Biochemist: This site on CheW, a chemotaxis protein from Acetobacteraceae, mixes hydrophobic side chains with acidic and basic ones. How does a 74-residue minibinder cover the greasy parts while accommodating the charges?

The target is: MSAAMTAQSHTGQSPKAMTKAAASEEPRLLLTLLIAGRLCGIPVPRVRDVLRNEQIARVPLAPPGVAGVLNLRGRIVTAVDLRNRLGLPEAENNESRMSVVVEHENELYSLLADGVREVLSLTGEEREDAPATLSDAWREHASAVHRLPEGLLIELDTDRLLAFGARATADSRR

The starting binder is: SYNGRLNAEEMTEEDFEEMLEEYEANPEDEVGYSLLKALLRLKIIYLEEKGVDPSWAEELMERLERVKEAADAQ

This is the structural model for those sequences.
């Protein structure tokens, strides 16, 4: 029985030691992204595709963070500009951006990142609480921080990244 | 001692074949499917950027999807 979806809370509001201990038994698979020079990761189980150079059709009156839509094999998928969503400067060159397609609440979204690197298998021993020096934008969307030899990896919470939520999608449909 | 990193650019056709055979033996592994698909997509992208024929990786992707579809139909 493959029950990939769990009801476990992943917010930073109340990180119980019991929850942390349980997570340390199972390796965490993260697809790593580069966003404005920062190394980030998203959970592989949420990833549905990786694409390059997709045409983004702008949507009038789209909420902040929404770049528009793209066509994924005949389906219209909302594209989210992660630099914009995280309050980061716009890229000087958007032609090399990568699209990571994730599933959120049974819908597909494209996360636009500067690059995609590799998959890491983390045991949880690298995990730290979000440091106090993270900006509010990063803190609001980060679920964990991991210490790697090359620096910190910020694990992103795709549910919170996409939580502009029903309000945003309903408005942009009009 | 295992480094815990899978970099598609450094993985060989044999590495992907082994991963695919493992998935084929346990097609109920949804995490394994997502992992292998992401790595194959990254490999195809890498090969195309280098001007290298990605046909072997595209064939593995097709095989992966056939196994997934068959498992979902069960």
């Amino acid at each position: 029985m493959s029950a990939a979806m769990t009801a476990q809370s992943h917010t930073g509001q109340s990180p119980k030691a019991m929850t942390k201990a349980a997570a340390s038994e199972e390796p965490r698979l993260l697809l790593t992204l580069l966003i404005a020079g920062r190394l980030c990761g998203i959970p592989v189980p949420r990833v549905r595709d990786v694409l390059r150079n997709e045409q983004i059709a702008r949507v009038p009156l789209a909420p902040p963070g929404v770049a528009g839509v793209l066509n994924l094999r005949g389906r219209i998928v909302t594209a989210v500009d992660l630099r914009n969503r995280l309050g980061l400067p716009e890229a000087e060159n958007n032609e090399s951006r990568m699209s990571v397609v994730v599933e959120h609440e049974n819908e597909l979204y494209s996360l636009l990142a500067d690059g995609v690197r590799e998959v890491l298998s983390l045991t949880g021993e690298e995990r730290e609480d979000a440091p106090a020096t993270l900006s509010d934008a990063w803190r609001e969307h980060a679920s964990a921080v991991h210490r790697l030899p090359e620096g910190l990896l910020i694990e992103l919470d795709t549910d919170r990244l996409l939580a502009f939520g029903a309000r945003a999608t309903a408005d942009s449909r009009r | 001692s295992y480094n815990g990193r899978l970099n598609a650019e450094e993985m060989t056709e044999e590495d992907f074949e082994e991963m695919l055979e493992e998935y084929e033996a346990n097609p109920e592994d949804e995490v394994g499917y997502s992992l292998l698909k992401a790595l194959l997509r990254l490999k195809i992208i890498y090969l195309e950027e280098k001007g290298v024929d990605p046909s072997w990786a595209e064939e593995l992707m097709e095989r992966l999807e056939r196994v997934k579809e068959a498992a979902d139909a069960q």

Structural biologist: It lays a short strand along a target strand and sets its second helix against the neighboring surface. All structures and binding changes here come from computation, not measurement.

Biochemist: Starting in that helix, what does R41Y do?

Structural biologist: It is predicted to impair binding severely. Arg41 forms a salt bridge with the target's Asp49. Tyrosine hydrogen-bonds to Asp49 and rests against it and Val50, but a neutral ring apparently cannot replace the charge pairing.

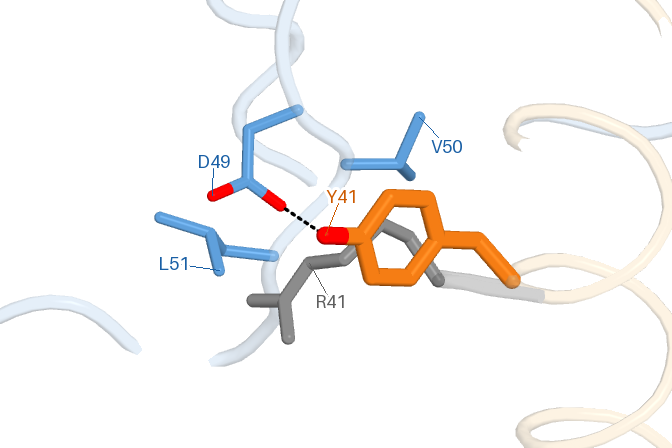
R41Y beside Asp49, Val50 and Leu51, with the old side chain gray, the new one orange and target residues blue. Each close-up shows one of several predicted models, with close polar atoms joined by dashes; the discussion ignores those that don't recur across predictions.

Biochemist: And I45R, a turn farther along?

Structural biologist: Predicted binding is reduced. Ile45 nestles against the target's Leu51, Arg52 and Met98. Arginine loses Leu51 and brings positive charge close to Arg52, probably a poor exchange for a hydrophobic side chain.

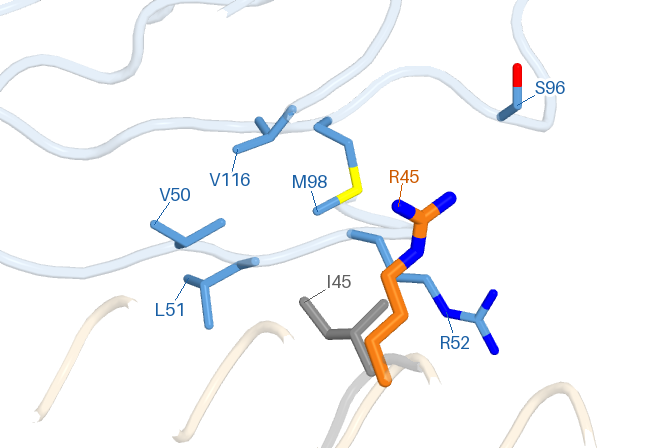
I45R with the target's Leu51, Arg52 and Met98.

Biochemist: What about R5A, in the binder's strand?

Structural biologist: That is computed to be unfavorable. Arg5 pairs with the target's Glu118 and Glu150 and lies against Leu120. Alanine has neither the charge nor the reach, makes no lasting contact, and the binder shifts.

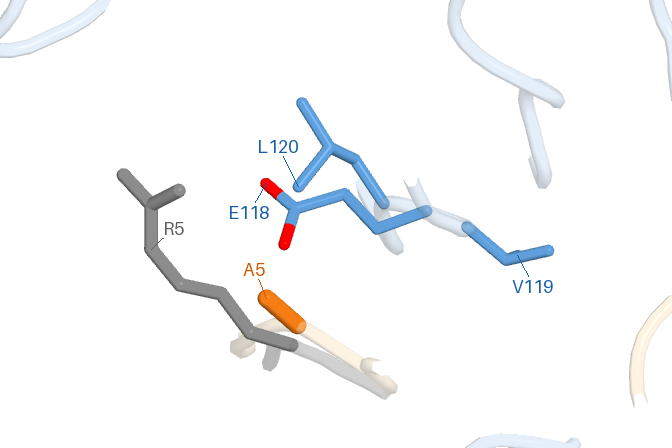
R5A near the target's Glu118 and Leu120, with the old binder laid onto the new pose.

Biochemist: How does N3M fare, in the loop before that strand?

Structural biologist: Predicted binding is improved. Asn3 has no stable contact, whereas methionine meets the target's Leu122 as the binder repositions. The added hydrophobic contact may explain the gain. This candidate becomes the current lead.

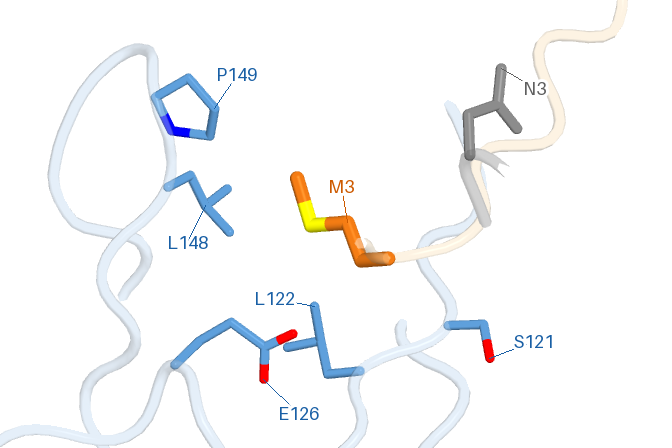
N3M near the target's Leu122, Leu148 and Pro149, with the old binder laid onto the new pose.

Biochemist: Back in the second helix, what happens with S34R?

Structural biologist: It is predicted to boost binding, and joins Met3 in the current lead. Ser34 touches the target's Val44 and hydrogen-bonds to Arg48 and the Val47 backbone. Arginine instead lies along Pro45 and Arg48, despite the like charge. Elsewhere, binder Asn7 gains contact with Glu118, while binder Val31 loses Pro45 and Lys37 loses its salt bridge to Asp49. The long side chain's packing may outweigh the losses, but the contacts don't settle it.

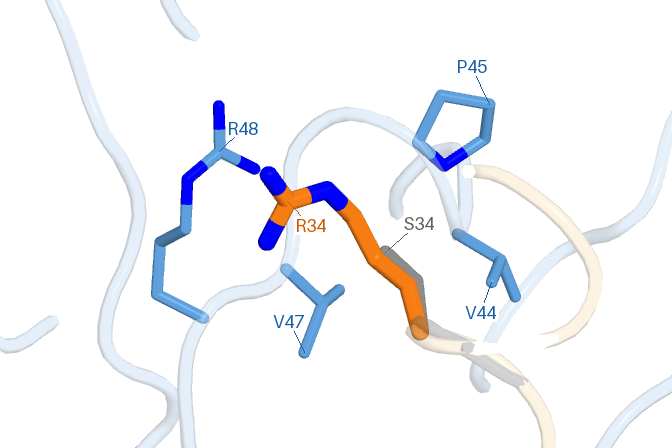
S34R with the target's Val44, Pro45, Val47 and Arg48, the old binder laid onto the new pose.

Biochemist: And S1R, at the amino terminus?

Structural biologist: Predicted binding is essentially unchanged. Ser1 only grazes the target's Thr123, Glu125 and Glu126, and arginine finds no steady partner. The binder shifts and Met3 leaves Leu122, so that contact may not be Met3's whole contribution. Ser1 stays.

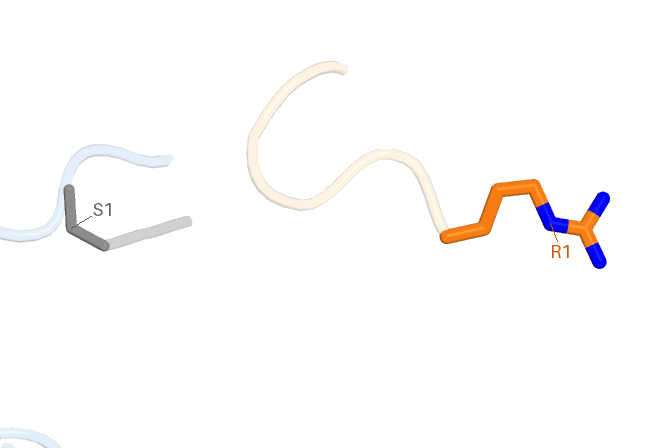
S1R, with the old binder laid onto the new pose and no target residue close enough to draw.

Biochemist: What does R34T do to the current lead?

Structural biologist: It is computed to be strongly unfavorable. Threonine touches the target's Val44 but gives up arginine's packing against Pro45 and Arg48, and binder Leu42 loses the target's Val50. Serine and threonine both trail arginine, suggesting that reach matters more here than avoiding like charge.

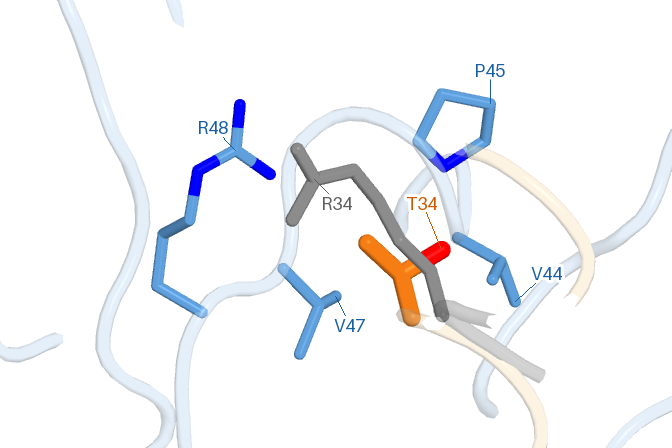
R34T with the target's Val44, Pro45 and Arg48.

Biochemist: How about K37R, in the same helix?

Structural biologist: This substitution is predicted to improve binding. Lys37 hydrogen-bonds to the backbone of the target's Arg48 and sits near the like-charged Arg73. Arginine does the same and adds a salt bridge to Asp49, plausibly because its broad guanidinium group can serve backbone and carboxylate together. The current lead now carries Met3, Arg34 and Arg37.

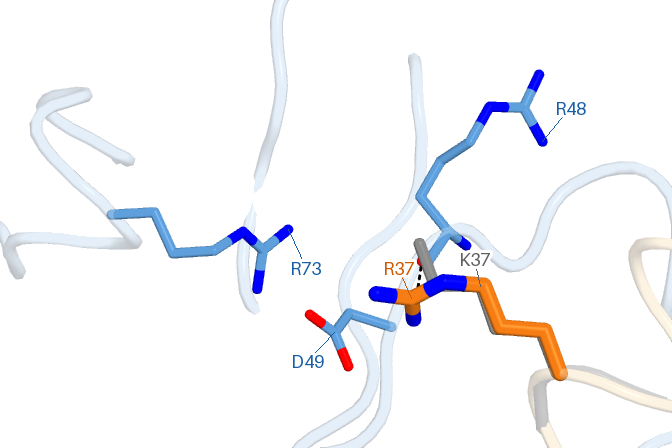
K37R with the target's Arg48, Asp49 and Arg73.

Biochemist: And R37N at that position?

Structural biologist: It is predicted to diminish binding. Asparagine keeps the hydrogen bond to the target's Arg48 backbone and avoids the repulsion from Arg73, but loses the Asp49 salt bridge. The binder also shifts, and its Arg41 loses a hydrogen bond to the Val50 backbone while approaching Arg73. Pairing with Asp49 seems worth the nearby positive charge.

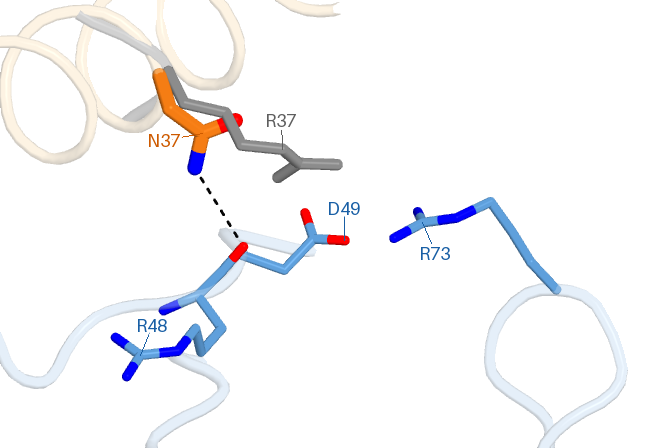
R37N with the target's Arg48, Asp49 and Arg73.

Biochemist: What comes of L35A, also in that helix?

Structural biologist: Predicted binding is reduced. Leu35 sits against the target's Val119, while alanine only brushes Leu29, Val44 and Val119. Binder Val31 picks up Leu29, but that evidently does not make up for the lost hydrophobic bulk.

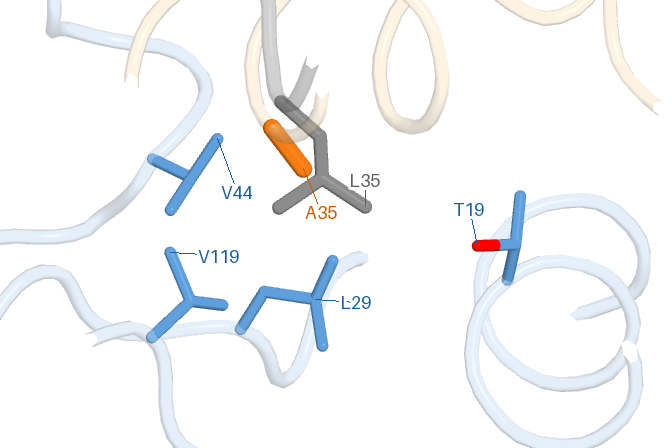
L35A with the target's Leu29, Val44 and Val119.

Biochemist: And E49Q, toward the helix's far end?

Structural biologist: Predicted binding is sharply reduced. Glu49 lies against the target's Arg52 and forms a salt bridge with it. Glutamine, nearly identical in shape, keeps the packing but not the bridge, which points to the negative charge as what matters.

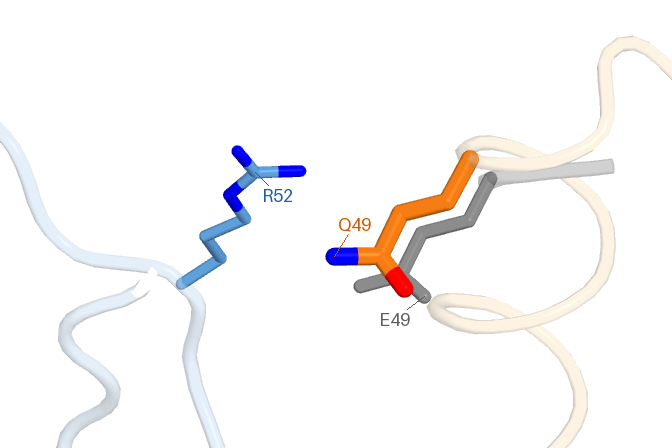
E49Q with the target's Arg52.

Biochemist: What about Y2M, in the terminal loop?

Structural biologist: It leaves predicted binding about the same. Tyr2 scarcely reaches the target's Thr123, and methionine only skims Thr123 and Glu125 in a shifted pose. Neither engages firmly, and Tyr2 is retained.

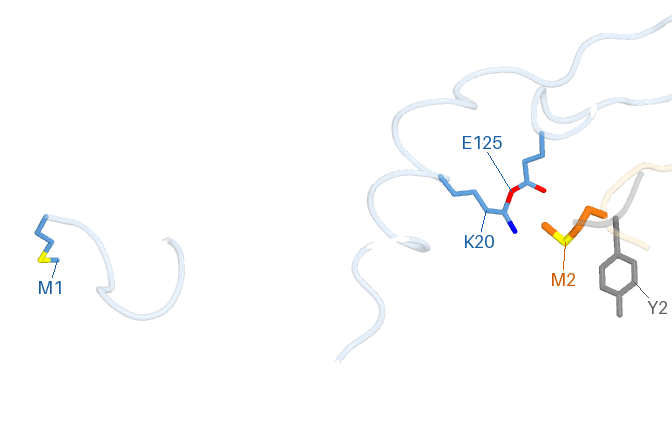
Y2M with the target's Met1, Lys20 and Glu125.

Biochemist: And N7K, just after the strand?

Structural biologist: That is computed to be roughly neutral. Asparagine and lysine both rest against the target's Glu118, and lysine forms no salt bridge. Proximity to an acid does not guarantee a pairing. Asn7 remains.

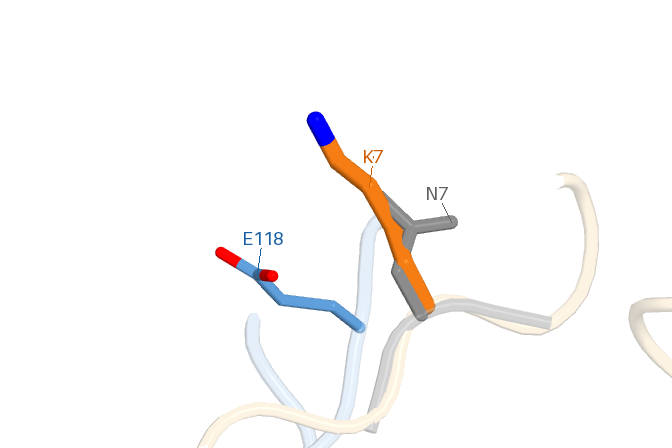
N7K with the target's Glu118.

Biochemist: Within the strand, what does G4Y do?

Structural biologist: It is predicted to impair binding. Gly4 hydrogen-bonds backbone to backbone with the target's Ser121. Tyrosine preserves that and adds packing against Ser121, yet binder Leu42 loses the target's Val50. The ring may disturb how the binder sits, though the local contacts offer no clear cause.

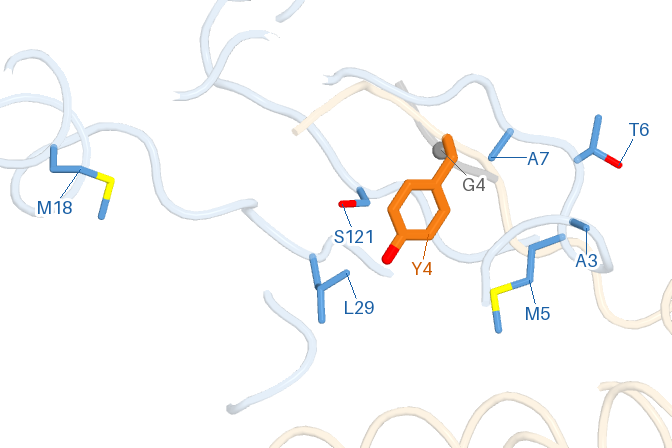
G4Y with the target's Met5, Met18, Leu29 and Ser121.

Biochemist: How does Y2V compare with the current lead?

Structural biologist: Predicted binding is about unchanged. The binder shifts, and tyrosine's glancing contact with the target's Thr123 gives way to equally faint ones with Ser121 and Leu122. Tyrosine, methionine and valine look interchangeable here, so Tyr2 stays.

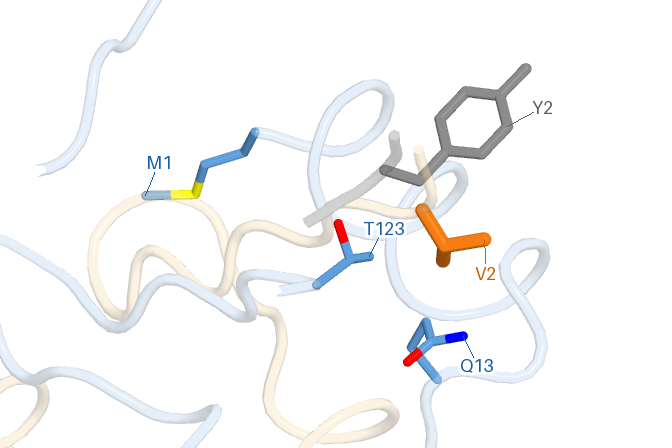
Y2V with the target's Met1, Gln13 and Thr123.

Biochemist: And R5V, in the strand?

Structural biologist: It is predicted to diminish binding greatly. Valine touches the target's Glu118 and Leu120 but cannot form arginine's salt bridges with Glu118 and Glu150. New contacts from binder Ser1 and Tyr2 do not compensate. Alongside alanine, this suggests the position needs its positive charge and that packing alone is insufficient.

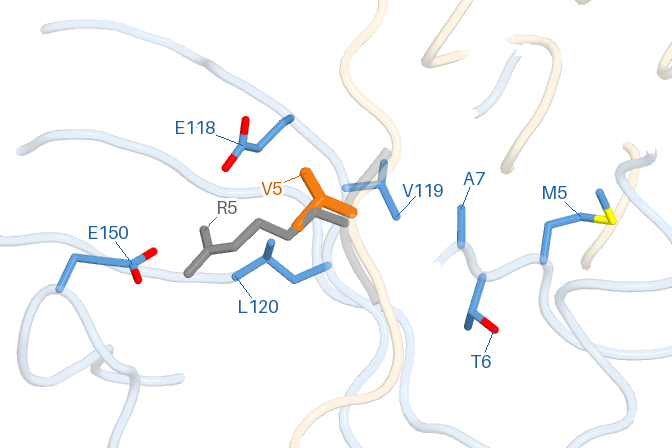
R5V with the target's Glu118, Leu120 and Glu150.

Biochemist: Which design comes out best overall?

Structural biologist: The one carrying N3M, S34R and K37R. Its predicted binding is greatly improved over the start, and the interface is modelled with confidence.

Its sequence is: SYMGRLNAEEMTEEDFEEMLEEYEANPEDEVGYRLLRALLRLKIIYLEEKGVDPSWAEELMERLERVKEAADAQ

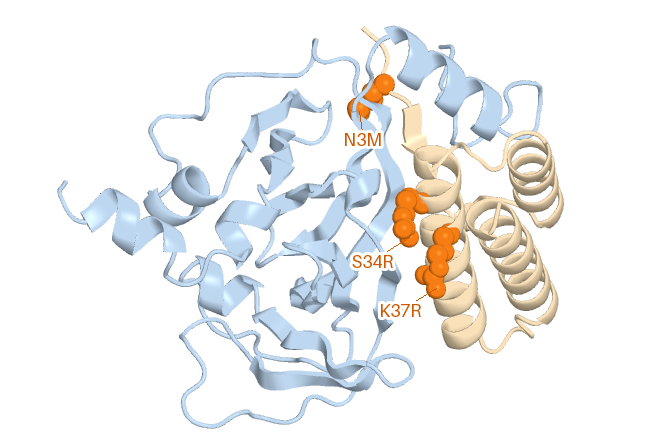
The final complex, with the target pale blue, the binder pale orange and side chains that differ from the start as orange spheres.

Biochemist: So what does this target want from a binder?

Structural biologist: The predictions favor matched charges around a hydrophobic center. Binder Arg5 pairs with the target's Glu118 and Glu150, Arg37 and Arg41 with Asp49, and Glu49 with Arg52. Between them, binder Leu35 and Leu39 cover Val119, Leu42 meets Val50 and Val116, and Ile45 lies against Val50, Arg52 and Met98.

The binder's Gly4 and Leu6 make backbone hydrogen bonds to the target's Ser121 and Val119. Long side chains are favored at binder positions 3 and 34, where methionine finally reaches the target's Leu122, Leu148 and Pro149, and arginine lies along Val44 and Arg48. Binder positions 1, 2 and 7 seem indifferent to the substitutions tried.

The predictions argue against neutralizing the salt-bridging residues, shortening the side chains at binder positions 34 and 35, putting a bulky ring at 4, or placing positive charge at 45 beside the target's Arg52.